# Nanobody edits at the surface of flagellar protein FliT

The target is flagellar protein FliT from Piscirickettsiaceae: MTPAFLNCLHESQLLLDLAQKGDWDAFIERHSAWSHQVDNVIQSSSKDEPEGTSIRQLLNDVDEIRSLIRHRMTELESQVSSGRQQKQAVKQYLK

The starting nanobody, numbered sequentially along its chain: QVQLQESGGGLVQPGGSLRLSCAASGTILSDYPSGWYRQAPGKERELVASISRRGRKLYAESVEGRFTISRDNVKNTLYLQMNSLKPEDTAMYYCRDGYTDSWGQGTQVTVSS

The two are predicted to dock like this:
Amino acid sequence: MTPAFLNCLHESQLLLDLAQKGDWDAFIERHSAWSHQVDNVIQSSSKDEPEGTSIRQLLNDVDEIRSLIRHRMTELESQVSSGRQQKQAVKQYLK
Amino acid sequence: QVQLQESGGGLVQPGGSLRLSCAASGTILSDYPSGWYRQAPGKERELVASISRRGRKLYAESVEGRFTISRDNVKNTLYLQMNSLKPEDTAMYYCRDGYTDSWGQGTQVTVSS
Repeated sequence: MTPAFLNCLHESQLLLDLAQKGDWDAFIERHSAWSHQVDNVIQSSSKDEPEGTSIRQLLNDVDEIRSLIRHRMTELESQVSSGRQQKQAVKQYLK
Repeated sequence: QVQLQESGGGLVQPGGSLRLSCAASGTILSDYPSGWYRQAPGKERELVASISRRGRKLYAESVEGRFTISRDNVKNTLYLQMNSLKPEDTAMYYCRDGYTDSWGQGTQVTVSS
């Protein structure tokens, strides 16, 4: 695969691993650069006939990353209720 | 601290083979993707092979079929088997742990008759 696709797929694997391990701080730090890389390779591919396999691999990784983000959002919605109870308890202690 | 030590470079004739090693400490290579990069004089550093946590291997088109990346999780060591070497493969080779953005010092590979 081309260097641009290789770099992009390598970084997508890092993002997948960070999400699966729950390291969301590191995920957030790297997601913006990865998203920019994705945009660049898609734009270049639309001009010069891309490798279909490389594009399919990238789209699969994007879909999996989106799925992990969606799952994380559901977890955070649940934790907001628990976090309010914990925050109230901490405030009483700090009085 | 993360430390990466590359070894196994050298001078080799076209068509020859070399096996590069990258011993890691302060990080666990099996936890994140890692890769081999190379930099020829006057060129940008380029990724040539990558291995994911689950073992998915990716290769640059210039080395596919000739290079093989592997990882020994017990020794915490990354390998690059380089076969059918060409003069174009002449470069300083670096390993990189994807999580910590750490580089080793590199090992020189020179392919010349």

None of these binders has been made or assayed; all structures and binding effects are predictions.

Mutant 1. With Y32H+S50N, predicted binding falls far below that of the starting design. In the starting binder, Tyr32 of CDR1 lies against the target's Leu14, Leu18 and Lys21, while Ser50 of CDR2 packs against and hydrogen-bonds to target His10. The mutant has no reliable modelled pose, so the loss cannot be traced to either edit.

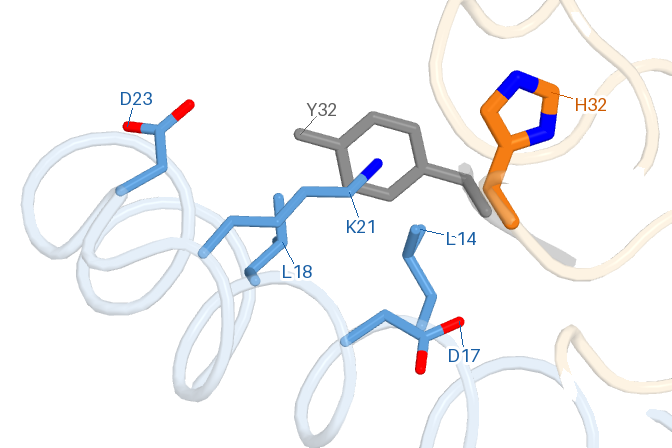
Y32H near target Leu14, Leu18 and Lys21, with the old side chain gray, the new one orange and target residues blue. Throughout, dashed lines are the polar contacts of just the one model drawn; some don't hold up in repeat predictions, and the text doesn't count them.

Mutant 2. If tested, P33D is expected to come out behind the best design so far. Binder Pro33, in CDR1, rests on target Gln13 and Leu14. Aspartate adds hydrogen bonds to target His10, Gln13 and, through the backbone, Asp17, but brings its negative charge close to that of Asp17. Repulsion probably outweighs the new bonds, and binder Tyr32 also loses contact with target Leu14.

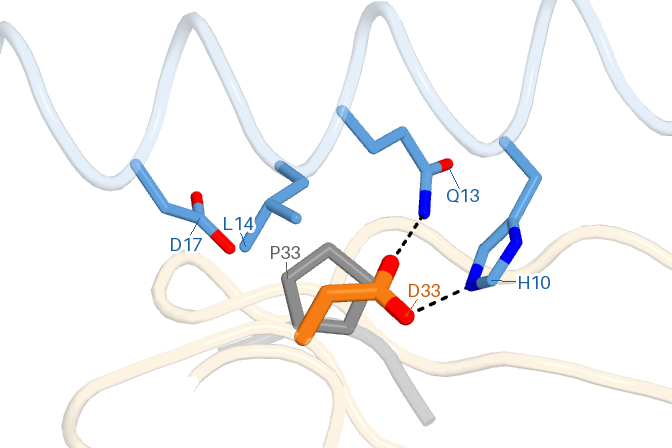
P33D with target His10, Gln13, Leu14 and Asp17.

Mutant 3. Carrying G98F, the modelled complex appears less stable than the best design so far. Binder Gly98, in CDR3, makes a backbone hydrogen bond to target Arg30. Phenylalanine keeps it and packs against target His10, but binder Tyr32 leaves target Leu14, and binder Leu58 and Tyr59 leave target Met1. The ring seems to fit only by disturbing other contacts.

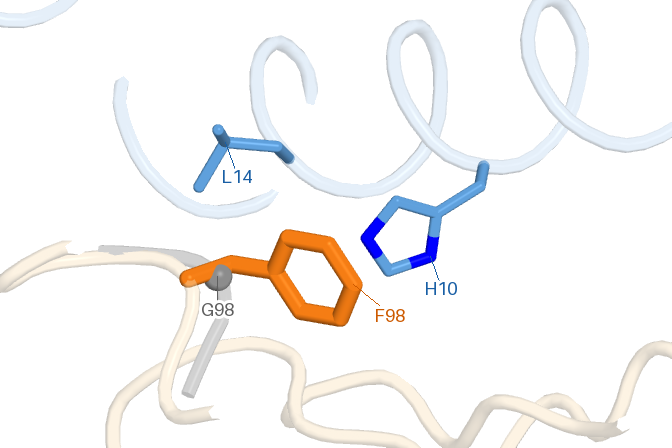
G98F with target His10 and Leu14.

Mutant 4. R53E+R56K leaves predicted binding about level with the best design so far. In the binder's CDR2, Arg53 forms a salt bridge with target Asp17 and a hydrogen bond with Gln20, while Arg56 pairs with target Asp61. Glu53 sits near the like charge of Asp17 but gains a salt bridge to target Lys21, as binder Asp31 loses its own. Lys56 only grazes target Gln57. Neither arginine's salt bridge appears indispensable, though the contacts do not explain why so little changes.

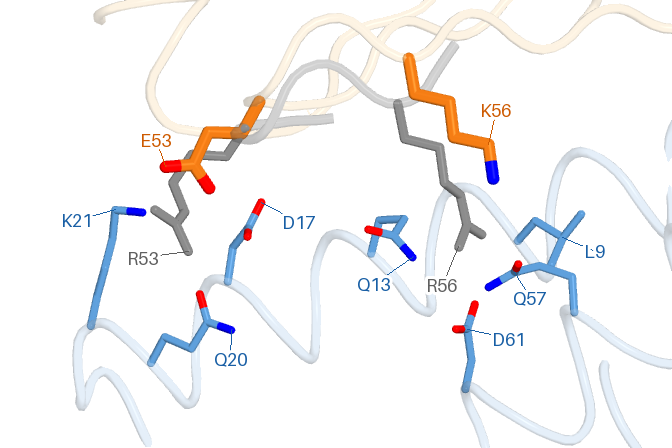
R53E+R56K with target Asp17, Gln20, Lys21, Gln57 and Asp61.

Mutant 5. Predicted affinity for Y99M stays about the same. Binder Tyr99, in CDR3, packs against target Leu18 and hydrogen-bonds to Asp23 and, through its backbone, Arg30. Methionine gives up both bonds but touches target Leu14 as well as Leu18, so nonpolar packing may make up the difference. The starting design remains the best so far.

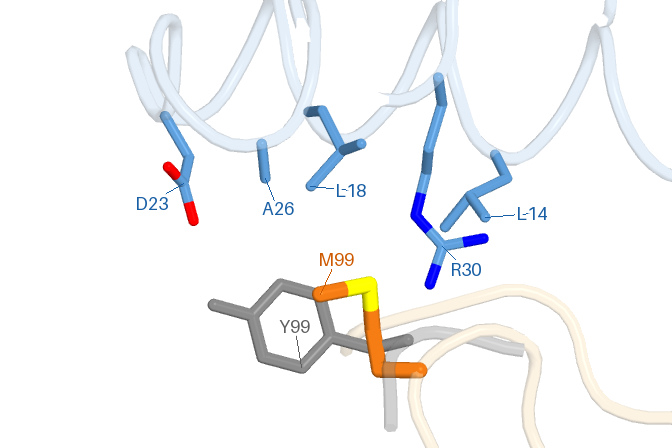
Y99M with target Leu14, Leu18, Asp23 and Arg30.

Mutant 6. Benchmarked against the best design so far, R53Y+R56G ranks far lower for predicted binding. The edits remove the two arginines that pair with target Asp17 and Asp61, and no dependable pose emerges. Unlike mutant 4, this one leaves no charge at either position, but the responsible change cannot be singled out.

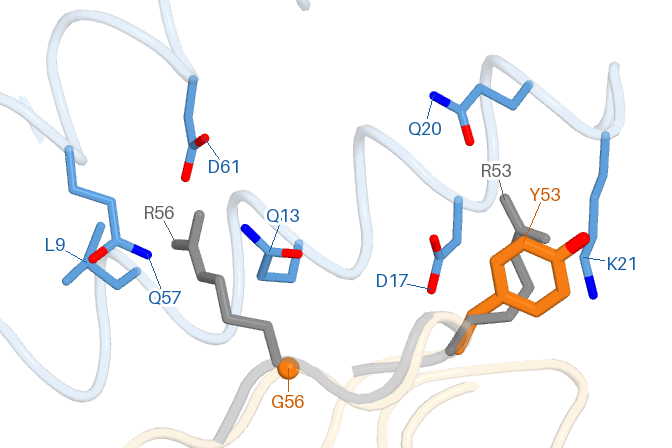
R53Y+R56G with target Gln13, Asp17, Gln20 and Asp61.

Mutant 7. With Y32F+S50K, expected binding drops steeply, and the model cannot place the binder with confidence. Phenylalanine retains the ring that binder Tyr32 lays on the target's leucines, whereas lysine puts a long, charged chain where Ser50 meets target His10. Chemistry makes S50K the likelier cause, although the pair does not establish this.

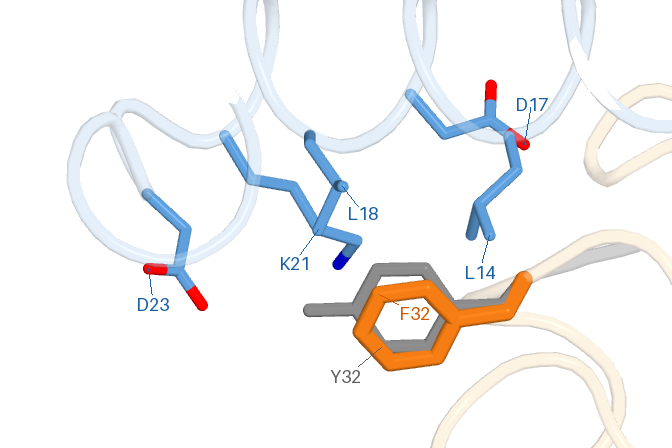
Y32F, laid onto the earlier design's pose, with target Leu14, Leu18 and Lys21.

Mutant 8. S50L is predicted to finish far behind the best design so far, again without a trustworthy pose. Leucine adds bulk and removes the hydroxyl that bonds to target His10. This single edit is enough for a large loss, and mutants 1 and 7 fare similarly with a larger residue here. The site probably has room only for a small side chain.

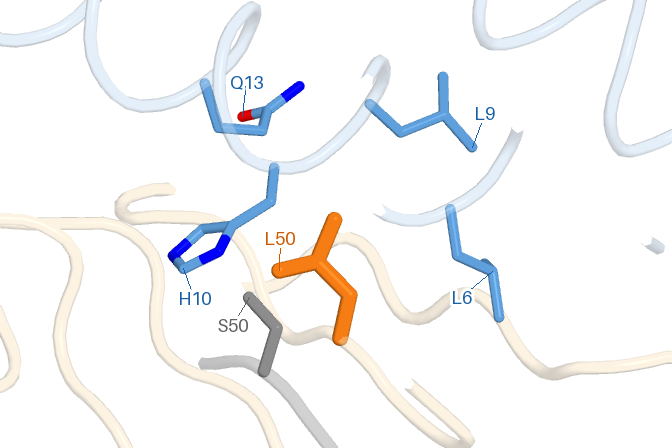
S50L with target Leu6, Leu9, His10 and Gln13.

Mutant 9. Carrying G98S, the modelled complex appears more stable than the best design so far. Serine preserves the glycine's backbone bond to target Arg30, adds a hydrogen bond to His10 and touches Leu14. Binder Tyr32 also gains contact with target Asp17. A small hydroxyl seems to supply a partner for the histidine without the disturbance caused by phenylalanine. G98S is carried forward.

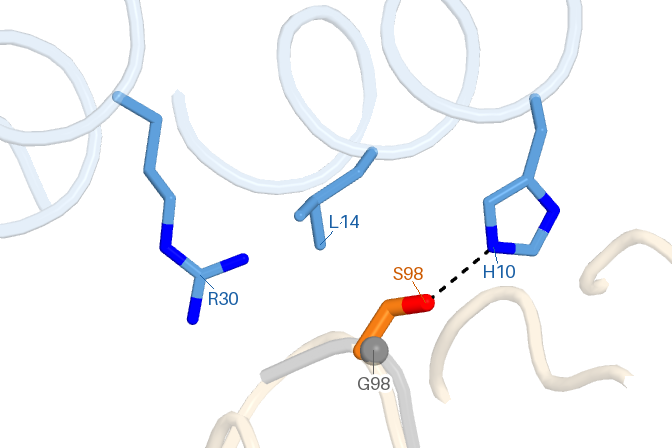
G98S with target His10, Leu14 and Arg30.

Mutant 10. P33I+R53G raises predicted binding above the best design so far. Binder Ile33 extends the proline's packing on target Gln13 and Leu14 to His10. Unlike proline, it has a backbone NH, and its backbone bonds to target Asp17 without the charge that Asp33 brought. Gly53 trades the arginine's salt bridge for another backbone bond to Asp17, while binder Arg54 gains contacts with target Gln13 and Gln20. Neither edit is tried alone, so the credit belongs to the pair, and both are carried forward with G98S.

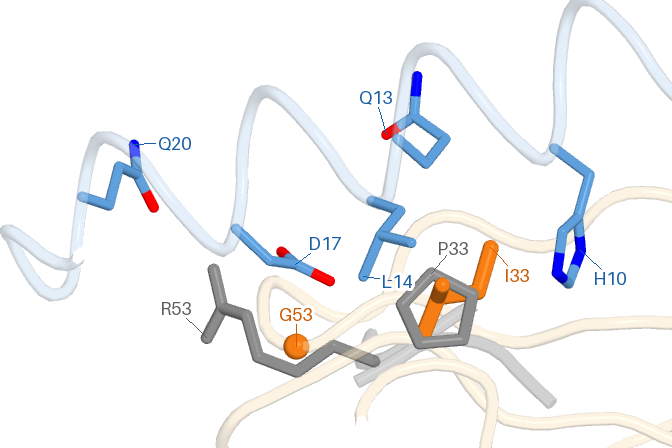
P33I+R53G with target His10, Gln13, Leu14, Asp17 and Gln20.

Mutant 11. Predicted affinity for R56D goes down. In the best design so far, binder Arg56 packs against target Gln13, hydrogen-bonds to Gln57 and pairs with Asp61. The short aspartate only brushes Gln13. Since lysine is tolerated in mutant 4 without that salt bridge, a long, positive side chain near this acidic site may matter more than the exact pairing.

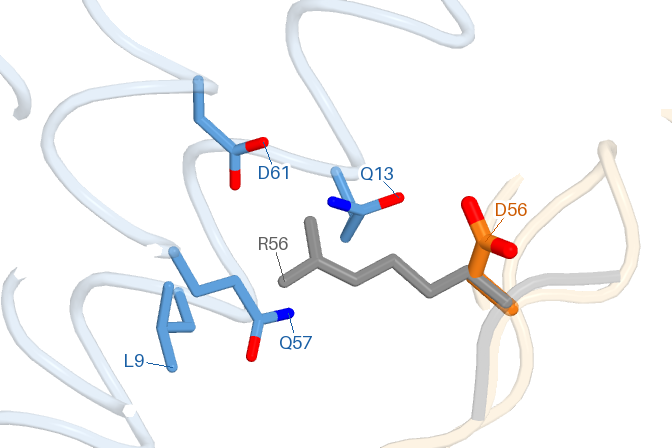
R56D with target Gln13, Gln57 and Asp61.

Mutant 12. Set against the best design so far, S52I+G53E ranks far lower for predicted binding. Binder Ser52, in CDR2, touches only target Gln13; isoleucine also reaches His10, Leu14 and Asp17, while binder Ile33 loses His10 and Gln13. Glu53 exchanges the backbone bond to target Asp17 for a salt bridge to Lys21. The two isoleucines may compete for one surface, though the lost bond could also contribute.

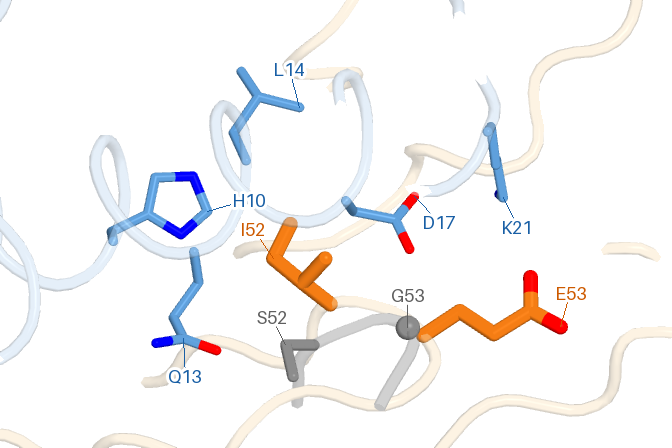
S52I+G53E with target His10, Gln13, Leu14, Asp17 and Lys21.

Mutant 13. With S98V+Y99R, computed binding weakens. Valine lacks the hydroxyl of binder Ser98 and makes only glancing contact with target His10, Leu14 and Arg30. Arg99 still lies on target Leu18 but loses the tyrosine's bonds to Asp23 and Arg30. CDR3 thus gives up its hydrogen bonds to the target, a plausible cause that cannot be divided between the edits.

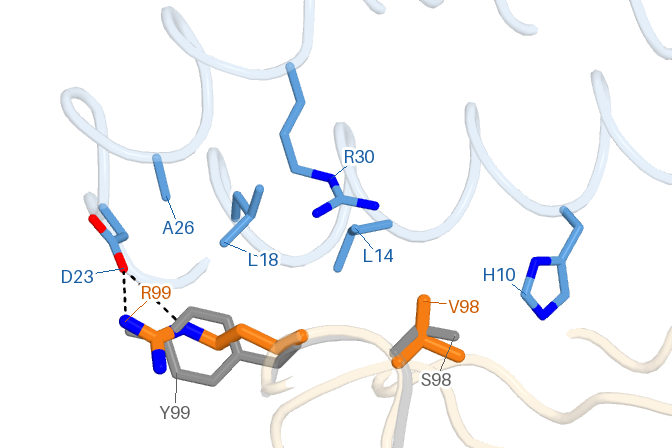
S98V+Y99R with target His10, Leu14, Leu18, Asp23 and Arg30.

Mutant 14. Y32N+Y59R is expected to trail the best design so far. Binder Tyr32 spans target Leu14, Asp17, Leu18 and Lys21, whereas asparagine merely skims Asp17 and Lys21. Binder Asp31 also loses its salt bridge to Lys21. Position 59, in CDR2, hardly meets the target with either side chain, so the missing ring at 32 is the likelier explanation.

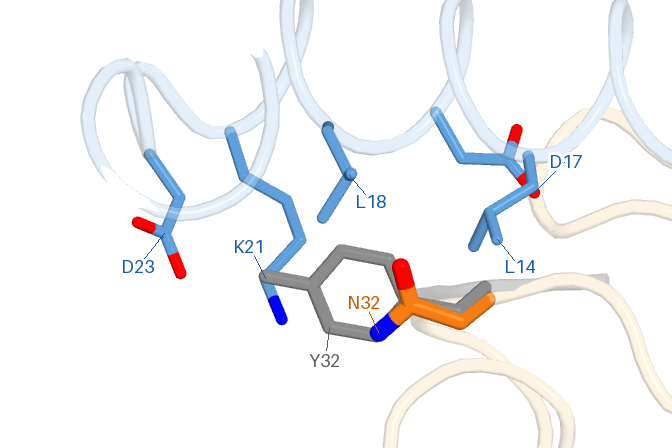
Y32N with target Leu14, Asp17, Leu18 and Lys21.

Mutant 15. Carrying L58K+R96Y, the complex is predicted to be far less stable than the best design so far. Binder Leu58, in CDR2, packs against target Leu9 and His10, while Arg96, in CDR3, is at the fringe of His10. A charge may be unwelcome beside Leu9, but with two edits and no credible pose, the cause remains open.

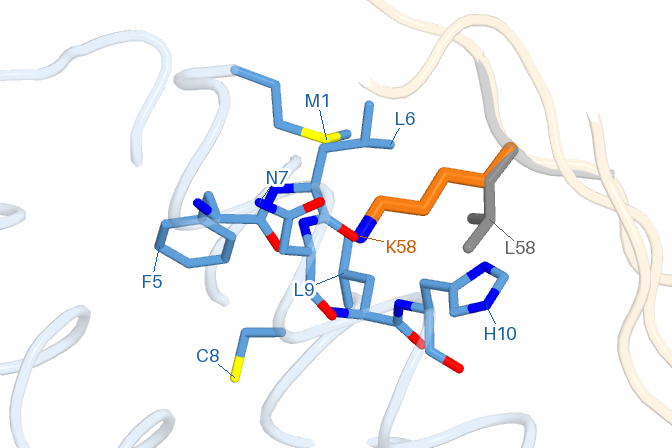
L58K, laid onto the earlier design's pose, with target Met1, Leu6, Leu9 and His10.

Mutant 16. S98L lowers predicted binding relative to the best design so far. Leucine packs against target His10 and Leu14 but loses the serine's hydrogen bonds to His10 and Arg30. Binder Tyr37 picks up a bond to His10, apparently without making up the loss. Together with the phenylalanine and valine mutants, this suggests that nonpolar bulk suits position 98 less well than a small hydroxyl.

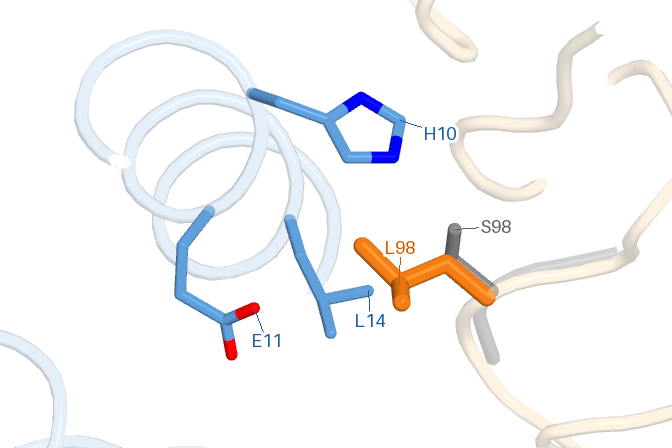
S98L with target His10, Glu11 and Leu14.

The best design overall is mutant 10, which carries P33I+R53G+G98S. It has a confidently modelled interface and is predicted to bind far better than the starting design.

Its sequence is: QVQLQESGGGLVQPGGSLRLSCAASGTILSDYISGWYRQAPGKERELVASISGRGRKLYAESVEGRFTISRDNVKNTLYLQMNSLKPEDTAMYYCRDSYTDSWGQGTQVTVSS

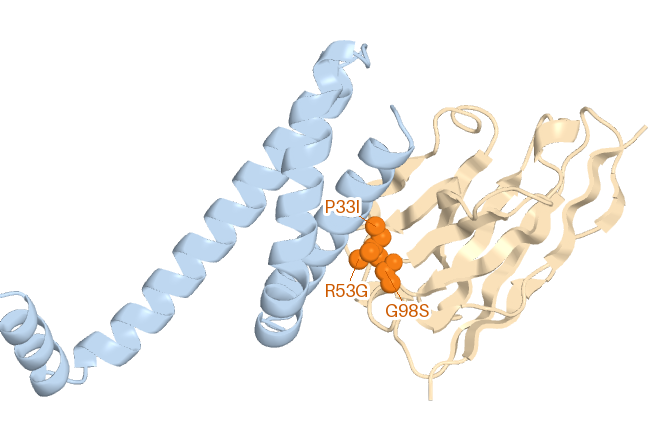
The final complex, with the target pale blue, the binder pale orange and the side chains that differ from the start shown as orange spheres.

The predictions favor a binder that fits closely along the FliT helix running through His10, Gln13, Leu14, Asp17, Leu18 and Lys21. Target His10 is best met by small hydroxyl side chains at binder positions 50 and 98, with Leu47 and Leu58 packing alongside. The nonpolar patch at target Leu14 and Leu18 appears to suit an aromatic ring at binder position 32 and tyrosine or methionine at 99. Isoleucine at 33 and glycine at 53 are favored as a pair, both offering backbone hydrogen bonds to target Asp17, with serine retained at 52.

Around this core, the favored model pairs binder Asp31 with target Lys21, binder Arg54 with target Glu64 and binder Arg56 with target Asp61, and the CDR3 backbone bonds to target Arg30. The predictions argue against aspartate at binder positions 33 and 56, larger residues at 50 and nonpolar bulk at 98. Less certainly, because the edits come in pairs, they also argue against losing the ring at 32, enlarging 52 or placing a charge at 58.